# Editing a minibinder against an HS6-type ribosomal protein

The target is ribosomal protein HS6-type (S12/L30/L7a) from Thermotogae.

Target sequence: MDEKRVLSLLGIGRRANKVVFGKEQLRSYLRQPFKRKSLILASDTSDSIKEDWVKRCKSHGASCILLKEHDRVALGRAIGKDNISAVAIADDGLADEISKIITQAGGD

Starting binder sequence: MRYSRAYYRRAYRRSLDEMERHLREGRFADFKRAVERFVRENSGANKSRASLVRTFGLAFEKRDPDDPATVRQALEDLELLKELMGVR

Co-folded model of the target and the binder:
């Protein structure tokens, strides 16, 4: 349920031209001075790719969020693309709302 | 001056319902004007809220009014905005 709202916010970001995807584009995003940086990974992301993004996110003070219920096809569909394994939102307002969803859901 | 949460909720609800009516009735120019007004009215809110509303405004801006799928998506986006503004 909460992942569905994250995907909806990604759709808003895509329509506002605030979504980032692609390996080099995401690396560049992590270097930007956004107040809140979050990378969202599809549930079927391989362990090696996941570990690489986790390390990179740590280096840049960014959150790295692995979806549990939505694979590459679902994540891509949310932003109007085919298969997308990783995506970020280059917008502090949307990133803040995504963070609230994750914090409320993951109160563990 | 600080207004109550009930005041904000009523104001948000009225504006968002107006936007929805325009979308459902095919009045796209009126919808865009209502969106612009809503963004302007929320520019004095706290920074996070103003930014969020502005970003939704951008998401509504580049829509083809003749595409039924675009109208359906705008209605879904608007429903999400209502939830985030606390009117649901």

All structures and outcomes described here are a model's predictions, plausible but untested by experiment.

## Binder helix 3 and the following loop

Trial 1 applies Phe56Ala/Lys62Arg to the starting binder, which is the current lead, and the result underperforms it in silico. Both edits lie in helix 3. Binder Phe56 rests against target Ile12, a hydrophobic contact that alanine does not keep, while Arg62 reaches target Ala16 where lysine had no steady partner. New contacts elsewhere, including a salt bridge from binder Arg49 to target Glu97, apparently do not compensate.

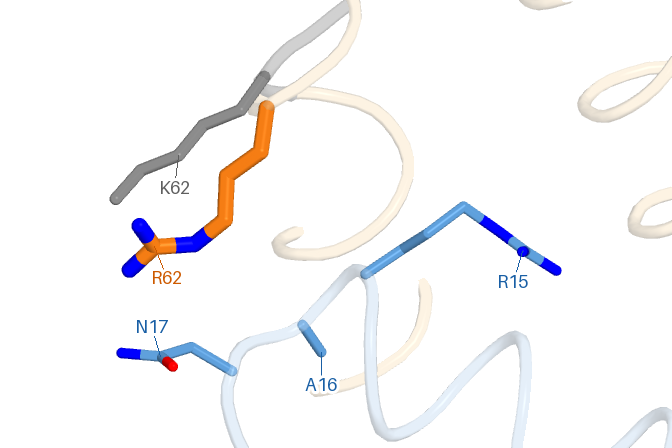
Lys62Arg beside target Arg15, Ala16 and Asn17, with the old side chain in gray, the new one in orange and target residues in blue. Dashes in these pictures mark polar contacts in a single prediction; the discussion ignores those that don't recur across predictions.

In trial 2, His22Tyr/Thr55Ile/Lys62Arg underperforms the current lead. On helix 3, binder Thr55 hydrogen bonds to target Asp91 and touches Leu94. Isoleucine has no hydroxyl for that bond and here lies against target Lys18 and Asp91. Binder Arg62 only grazes the target, and position 22 stays out of contact. The lost bond may contribute, but no edit is isolated.

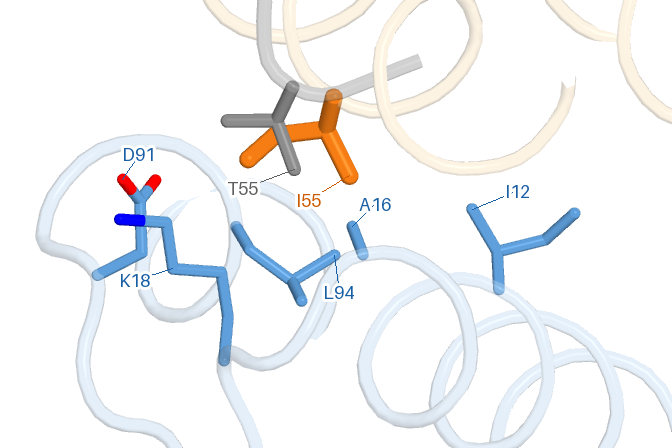
Thr55Ile among target Ile12, Ala16, Lys18, Asp91 and Leu94.

Ala59Gly/Arg63Glu/Gln73Glu, trial 3, underperforms in silico. Replacing Arg63 in the binder's loop removes a positive charge near target Arg15, yet neither new glutamate forms a salt bridge with that arginine. Binder Gly59 merely brushes it where alanine sat against it, and Phe56 loses target Ile12. Glycine may both loosen the packing and destabilize helix 3.

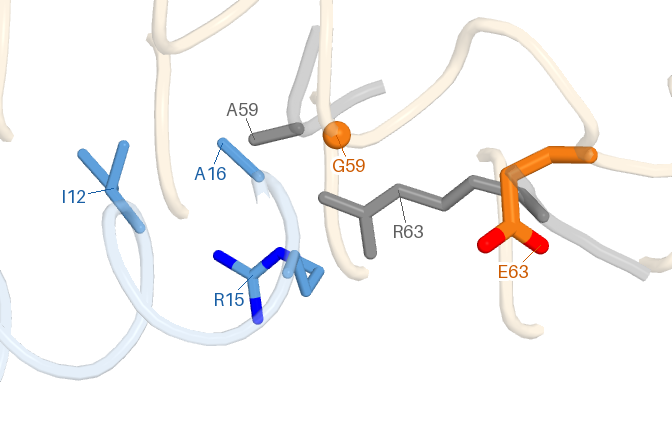
Ala59Gly and Arg63Glu with target Ile12, Arg15 and Ala16.

## Binder helix 4 and the target's first helix

Trial 4, Phe56Trp/Glu83Asp, performs on a par with the current lead and is not kept. On helix 4, the shorter Asp83 preserves the salt bridge to target Arg5, suggesting that either acid can serve. Binder Trp56, despite its size, only skims target Ile12. Binder Ser48 gains hydrogen bonds to target Glu97 and Lys100, while Thr55 loses its bond to target Asp91.

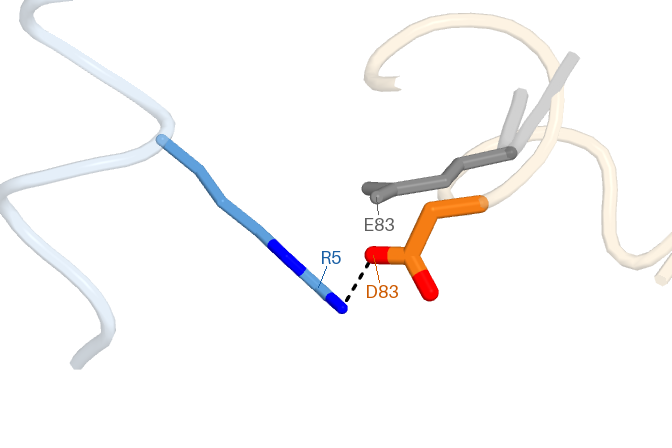
Glu83Asp next to target Arg5.

With Asp77Tyr/Leu84Phe in trial 5, the design underperforms by a wide margin. Binder Asp77 lies against target Ile12 and pairs with the charge of Arg15; tyrosine touches both but cannot form the salt bridge. Binder Phe84 presses on target Arg5, Leu9, Ile12 and Glu97, where leucine made only light contact. The binder shifts, and helix 3 loses packing on target Ile12, Arg15 and Ala16, possibly because the rings need more room than the original arrangement allows.

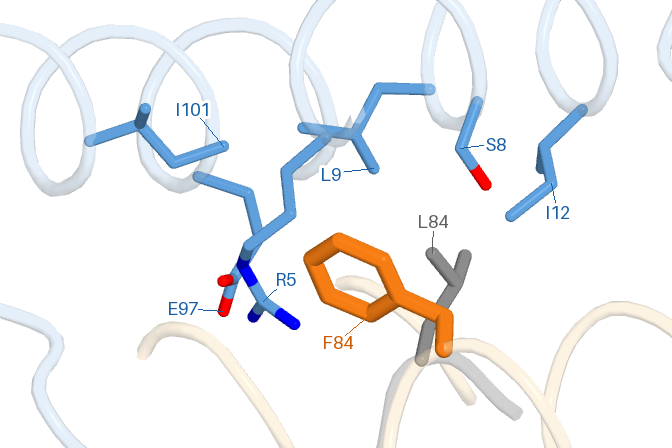
Leu84Phe near target Arg5, Leu9, Ile12 and Glu97, with the old binder laid onto the new pose.

Trial 6 introduces Arg49Lys/Asp77Lys/Leu84Phe and heavily underperforms in silico. The model cannot place this binder reliably, so no new contacts can be read. Binder Arg49 had no steady partner to lose, whereas Asp77Lys puts a positive charge where an acid paired with target Arg15. Repulsion is a plausible cause, though the bulk of binder Phe84 may contribute.

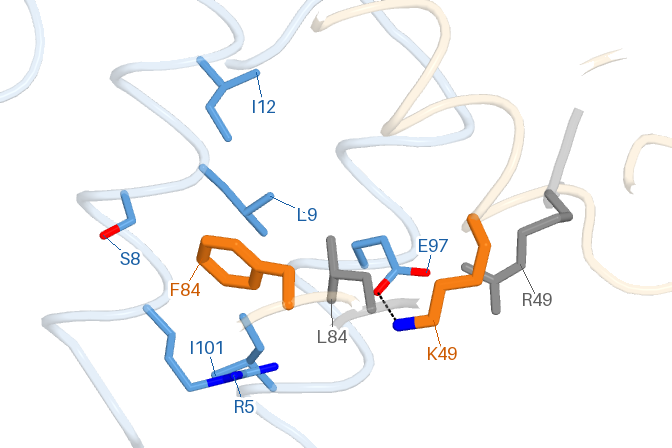
Leu84Phe and Arg49Lys with target Arg5, Ser8, Leu9, Ile12, Glu97 and Ile101.

Lys47Glu/Leu84Tyr underperforms the current lead in trial 7. Binder position 47 has no lasting contact with either charge. Binder Leu84 lightly touches target Leu9 and Glu97, while tyrosine settles against Glu97. An aromatic ring may fit poorly here, but the contacts do not clearly explain the decline.

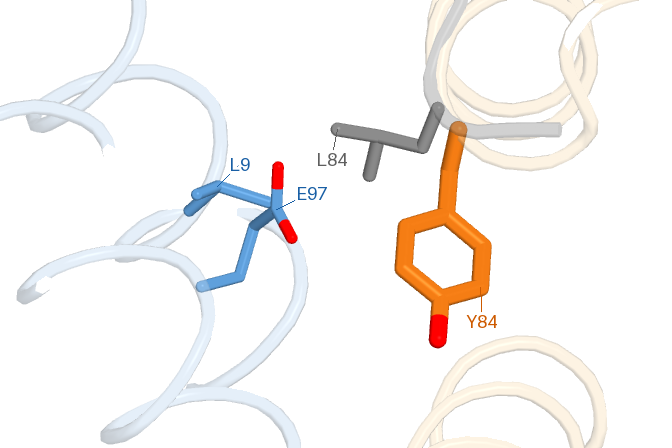
Leu84Tyr beside target Leu9 and Glu97.

## The helix 3 face and the target's loops

In trial 8, Thr55Ile/Leu58Glu outperforms the starting binder in silico and becomes the current lead. Binder Ile55 gives up the hydrogen bond to target Asp91 but stays against Asp91 and Leu94 and also reaches Ile12, which binder Phe56 releases. Binder Glu58 trades leucine's contact with target Ala16 for a salt bridge to Lys18 in a target loop. Binder Ser48 also gains hydrogen bonds to target Glu97 and Lys100.

A branched hydrocarbon suits the nonpolar Ile12 and Leu94 surface of the target, and an acid complements its lysine. Because Thr55Ile also appears in trial 2, with different contacts, any benefit from it probably depends on the accompanying edits.

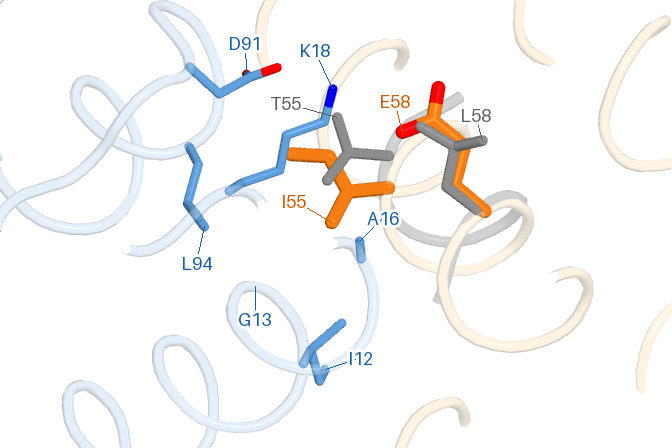
Thr55Ile and Leu58Glu among target Ile12, Ala16, Lys18, Asp91 and Leu94.

Trial 9, Leu52Arg/Ile55Ala, underperforms the current lead substantially. Binder Arg52 keeps leucine's contact with target Glu97 and adds a salt bridge, but binder Arg49 loses its own bridge to that residue and Ser48 loses target Lys100. Binder Ala55 scarcely reaches target Ile12, Ala16 and Leu94. A likely reading is that exchanging one charge pair for another cannot replace the lost hydrophobic packing.

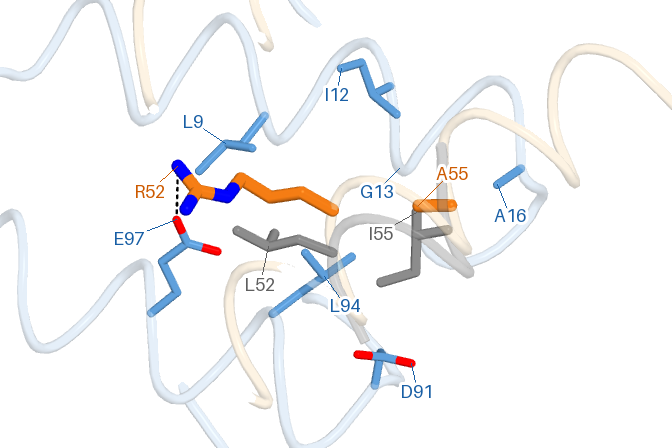
Ile55Ala and Leu52Arg with target Ile12, Ala16, Asp91, Leu94 and Glu97.

The trial 10 design, Ser48Lys/Asp77Leu, underperforms in silico. Binder Lys48 finds no steady partner, giving up serine's hydrogen bonds to target Glu97 and Lys100. Binder Leu77 retains the contact with target Ile12 but has no charge to offer Arg15. Each edit removes polar interactions, so either could account for the result.

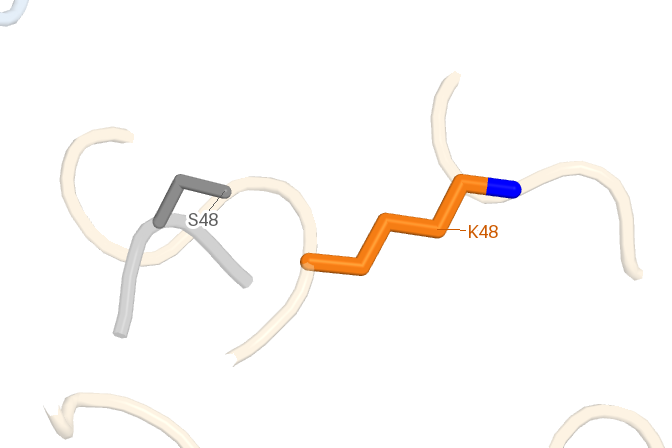
Ser48Lys with the old binder laid onto the new pose and no target residue close enough to draw.

Trial 11 combines Phe56Ala/Lys62Arg/Leu78Phe and outperforms the current lead, so all three edits are carried forward. Binder Arg62 keeps lysine's contacts with target Ala16 and Asn17 and adds a hydrogen bond to the backbone of Arg15, an interaction well suited to arginine's guanidinium group. Binder position 56 only grazes target Ile12 before and after, and position 78 makes no steady contact.

Phe56Ala/Lys62Arg underperforms in trial 1, but binder Ile55 now covers target Ile12, which may make the ring at position 56 dispensable. An indirect effect of Leu78Phe within the binder is also possible.

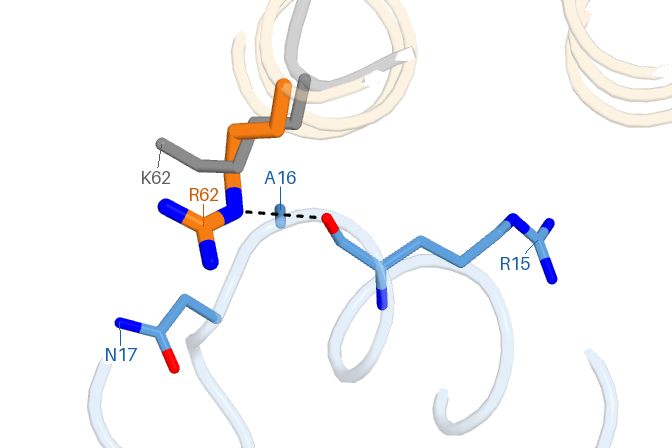
Lys62Arg alongside target Arg15, Ala16 and Asn17.

## Across binder helices 3 and 4

Glu58Asp/Asp77Gln/Leu80Gln, trial 12, underperforms severely in silico. No dependable arrangement of the complex emerges, leaving only the old contacts to interpret. The edits shorten the acid paired with target Lys18, neutralize the one paired with target Arg15, and put a polar group where leucine met target Ser8. Disturbing both contact helices together may be more than the interface tolerates.

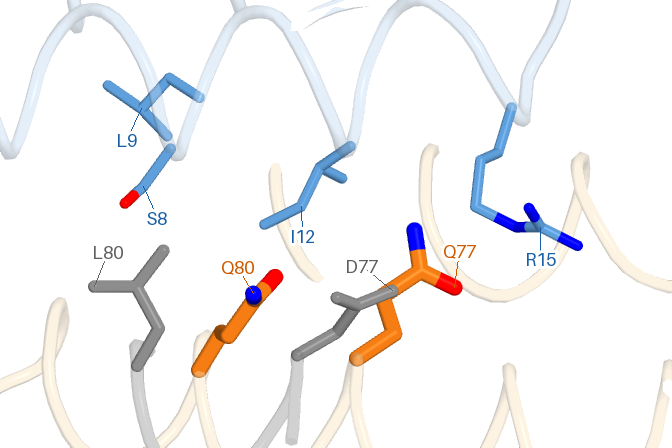
Asp77Gln and Leu80Gln with target Ser8, Leu9, Ile12 and Arg15.

In trial 13, Lys47Pro/Thr70Val roughly matches the current lead and is not adopted. Neither binder position engages the target before or after. Proline often disrupts helices, but position 47 lies early in helix 3, where it may be easier to accommodate.

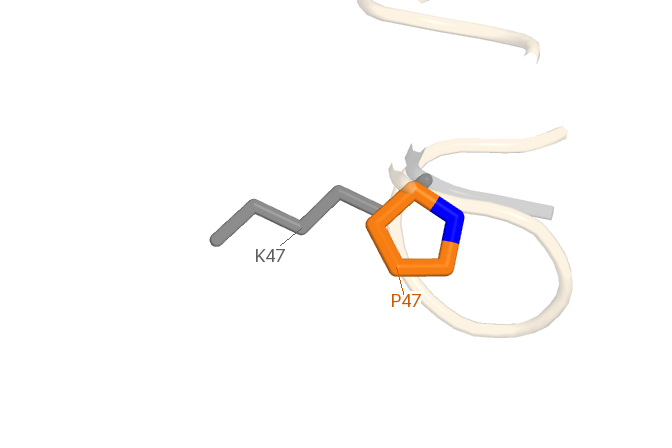
Lys47Pro, with no target residue near enough to draw.

Trial 14 makes Arg49Ser/Ala56Pro, which underperforms in silico. Binder Ser49 loses arginine's faint contact with target Glu97. Binder Pro56 meets target Ile12 more fully than alanine, but neighboring Ile55 comes away from target Asp91. Proline in the middle of helix 3 cannot donate a backbone hydrogen bond and may distort the contact face.

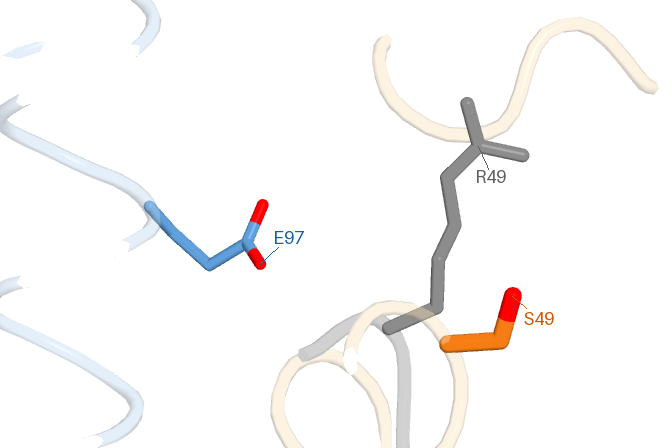
Arg49Ser near target Glu97.

For Gln73Tyr/Leu84Trp in trial 15, the design underperforms by a large margin. Binder Tyr73 lies against target Arg15, as glutamine does. Binder Trp84 keeps leucine's contacts with target Arg5 and Leu9 and extends to Ile101, but adjacent binder Glu83 loses its salt bridge to target Arg5. The large ring may disrupt that pairing, although a cost from Gln73Tyr cannot be excluded.

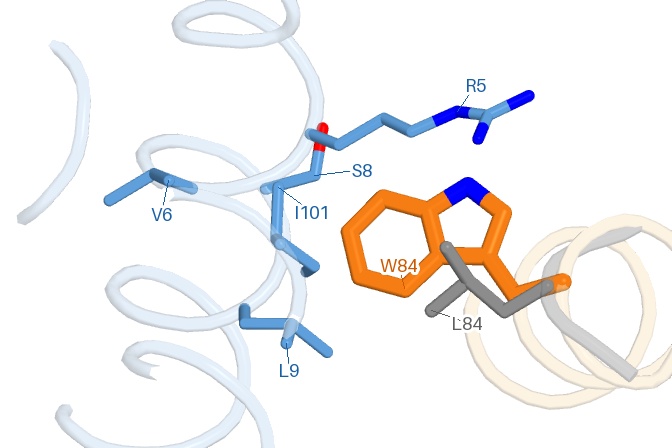
Leu84Trp among target Arg5, Val6, Ser8, Leu9 and Ile101.

## The rim and the binder's outer surface

Trial 16, His22Tyr/Ala29Asp/Arg63Gly, comes out about level with the current lead, which stays in place. Binder positions 22 and 29, in helices 1 and 2, have no steady target partners. Gly63 removes only a glancing contact between the binder's loop and target Arg15, which appears to matter little.

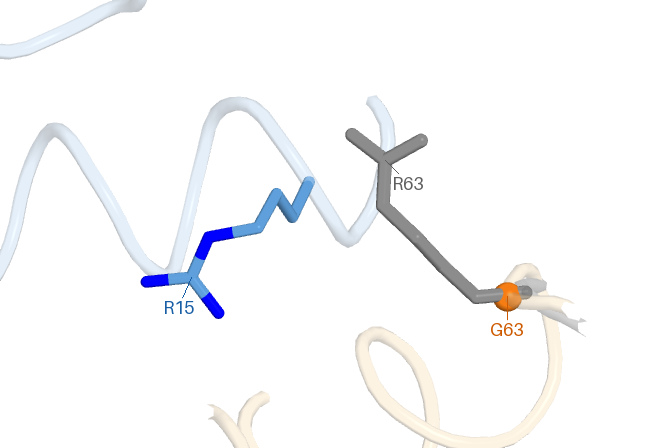
Arg63Gly beside target Arg15.

The binder edits Arg5Ala/Asp66Asn make no appreciable difference in silico in trial 17 and are not retained. They remove charges from helix 1 and a loop, at positions where neither old nor new side chains hold a contact with the target.

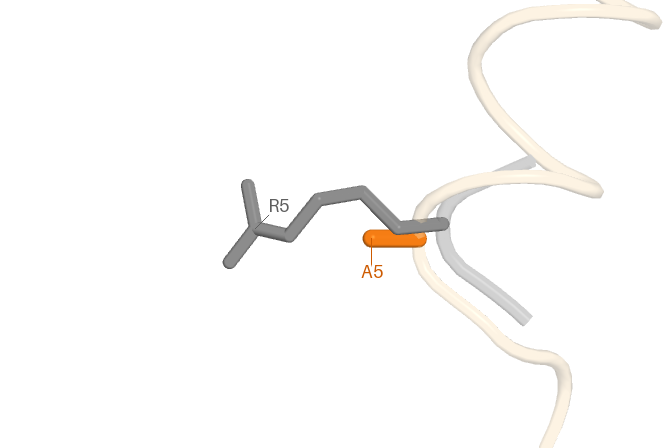
Arg5Ala on the binder, with no target residue within drawing range.

## Around target Ala16 and Lys18

Glu58Asn/Leu84Ile performs comparably to the current lead in trial 18 and does not replace it. Binder Asn58 loses the salt bridge to target Lys18 and only brushes Ala16, while binder Ile84 keeps target Leu9 but not Arg5. Binder Ser48 gains a hydrogen bond to target Asp96. The salt bridge therefore seems dispensable in this design, unless the other changes mask its loss.

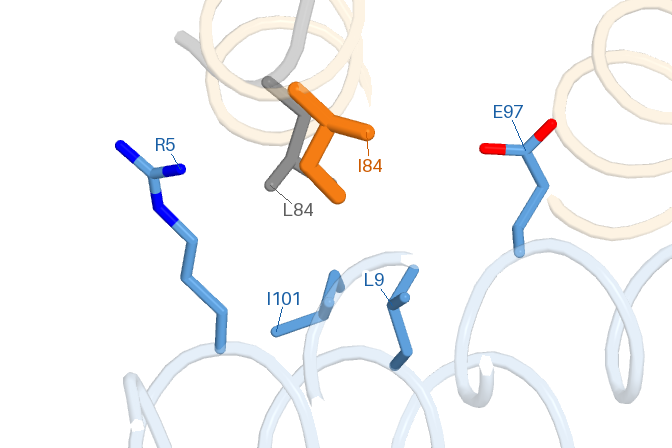
Leu84Ile with target Arg5, Leu9, Glu97 and Ile101.

In trial 19, Glu58Phe/Ala59Trp greatly underperforms in silico. Binder Phe58 exchanges the salt bridge with target Lys18 for contact with Ala16, and binder Trp59 takes alanine's place against target Arg15 and Ala16. Binder Arg62 loses both its hydrogen bond to the target backbone and its contact with target Ala16. Since trial 18 tolerates loss of the salt bridge, crowding by the rings is the likelier explanation.

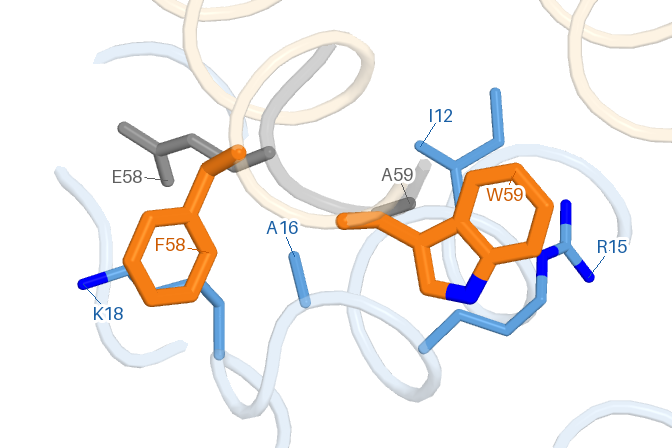
Ala59Trp and Glu58Phe with target Ile12, Arg15, Ala16 and Lys18.

## The interface as a whole

The best design overall comes from trial 11 and carries Thr55Ile/Phe56Ala/Leu58Glu/Lys62Arg/Leu78Phe. It far outperforms the starting binder in silico, and its interface is predicted with confidence.

Final binder sequence: MRYSRAYYRRAYRRSLDEMERHLREGRFADFKRAVERFVRENSGANKSRASLVRIAGEAFERRDPDDPATVRQALEDFELLKELMGVR

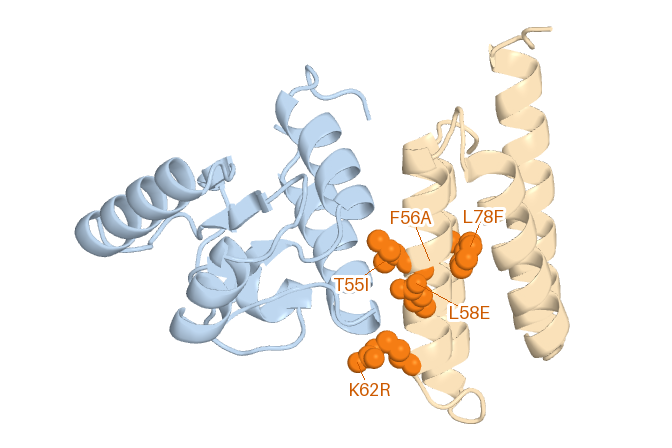
The final complex, with the target in pale blue, the binder in pale orange and side chains that differ from the start as orange spheres.

The predictions favor an interface carried by binder helices 3 and 4, though the role of each position is inferred from edits made in combination. On helix 3, they favor a branched hydrophobic residue at 55 against target Ile12 and Leu94, alanine at 59 against target Arg15 and Ala16, and arginine at 62 reaching the backbone of target Arg15. Serine at 48 supplies hydrogen bonds to target Glu97 and Lys100, and leucine at 52 rests on target Glu97. Glutamate at 58 complements target Lys18, although asparagine appears tolerable. With isoleucine at 55, position 56 can be small.

On helix 4, the predictions favor aspartate at 77 opposite target Arg15, since every design that replaces it underperforms. They also favor an acid at 83 for target Arg5 and leucine or isoleucine at 84 for target Leu9, with binder Gln73 and Leu80 completing the face.

The predictions argue against aromatic residues at binder position 84, paired bulky rings at 58 and 59, glycine or proline in the middle of helix 3, and shrinking position 55 to alanine. Overall, they favor side chains that fit the available space and preserve the polar interactions around them over larger ones that simply touch more of the target.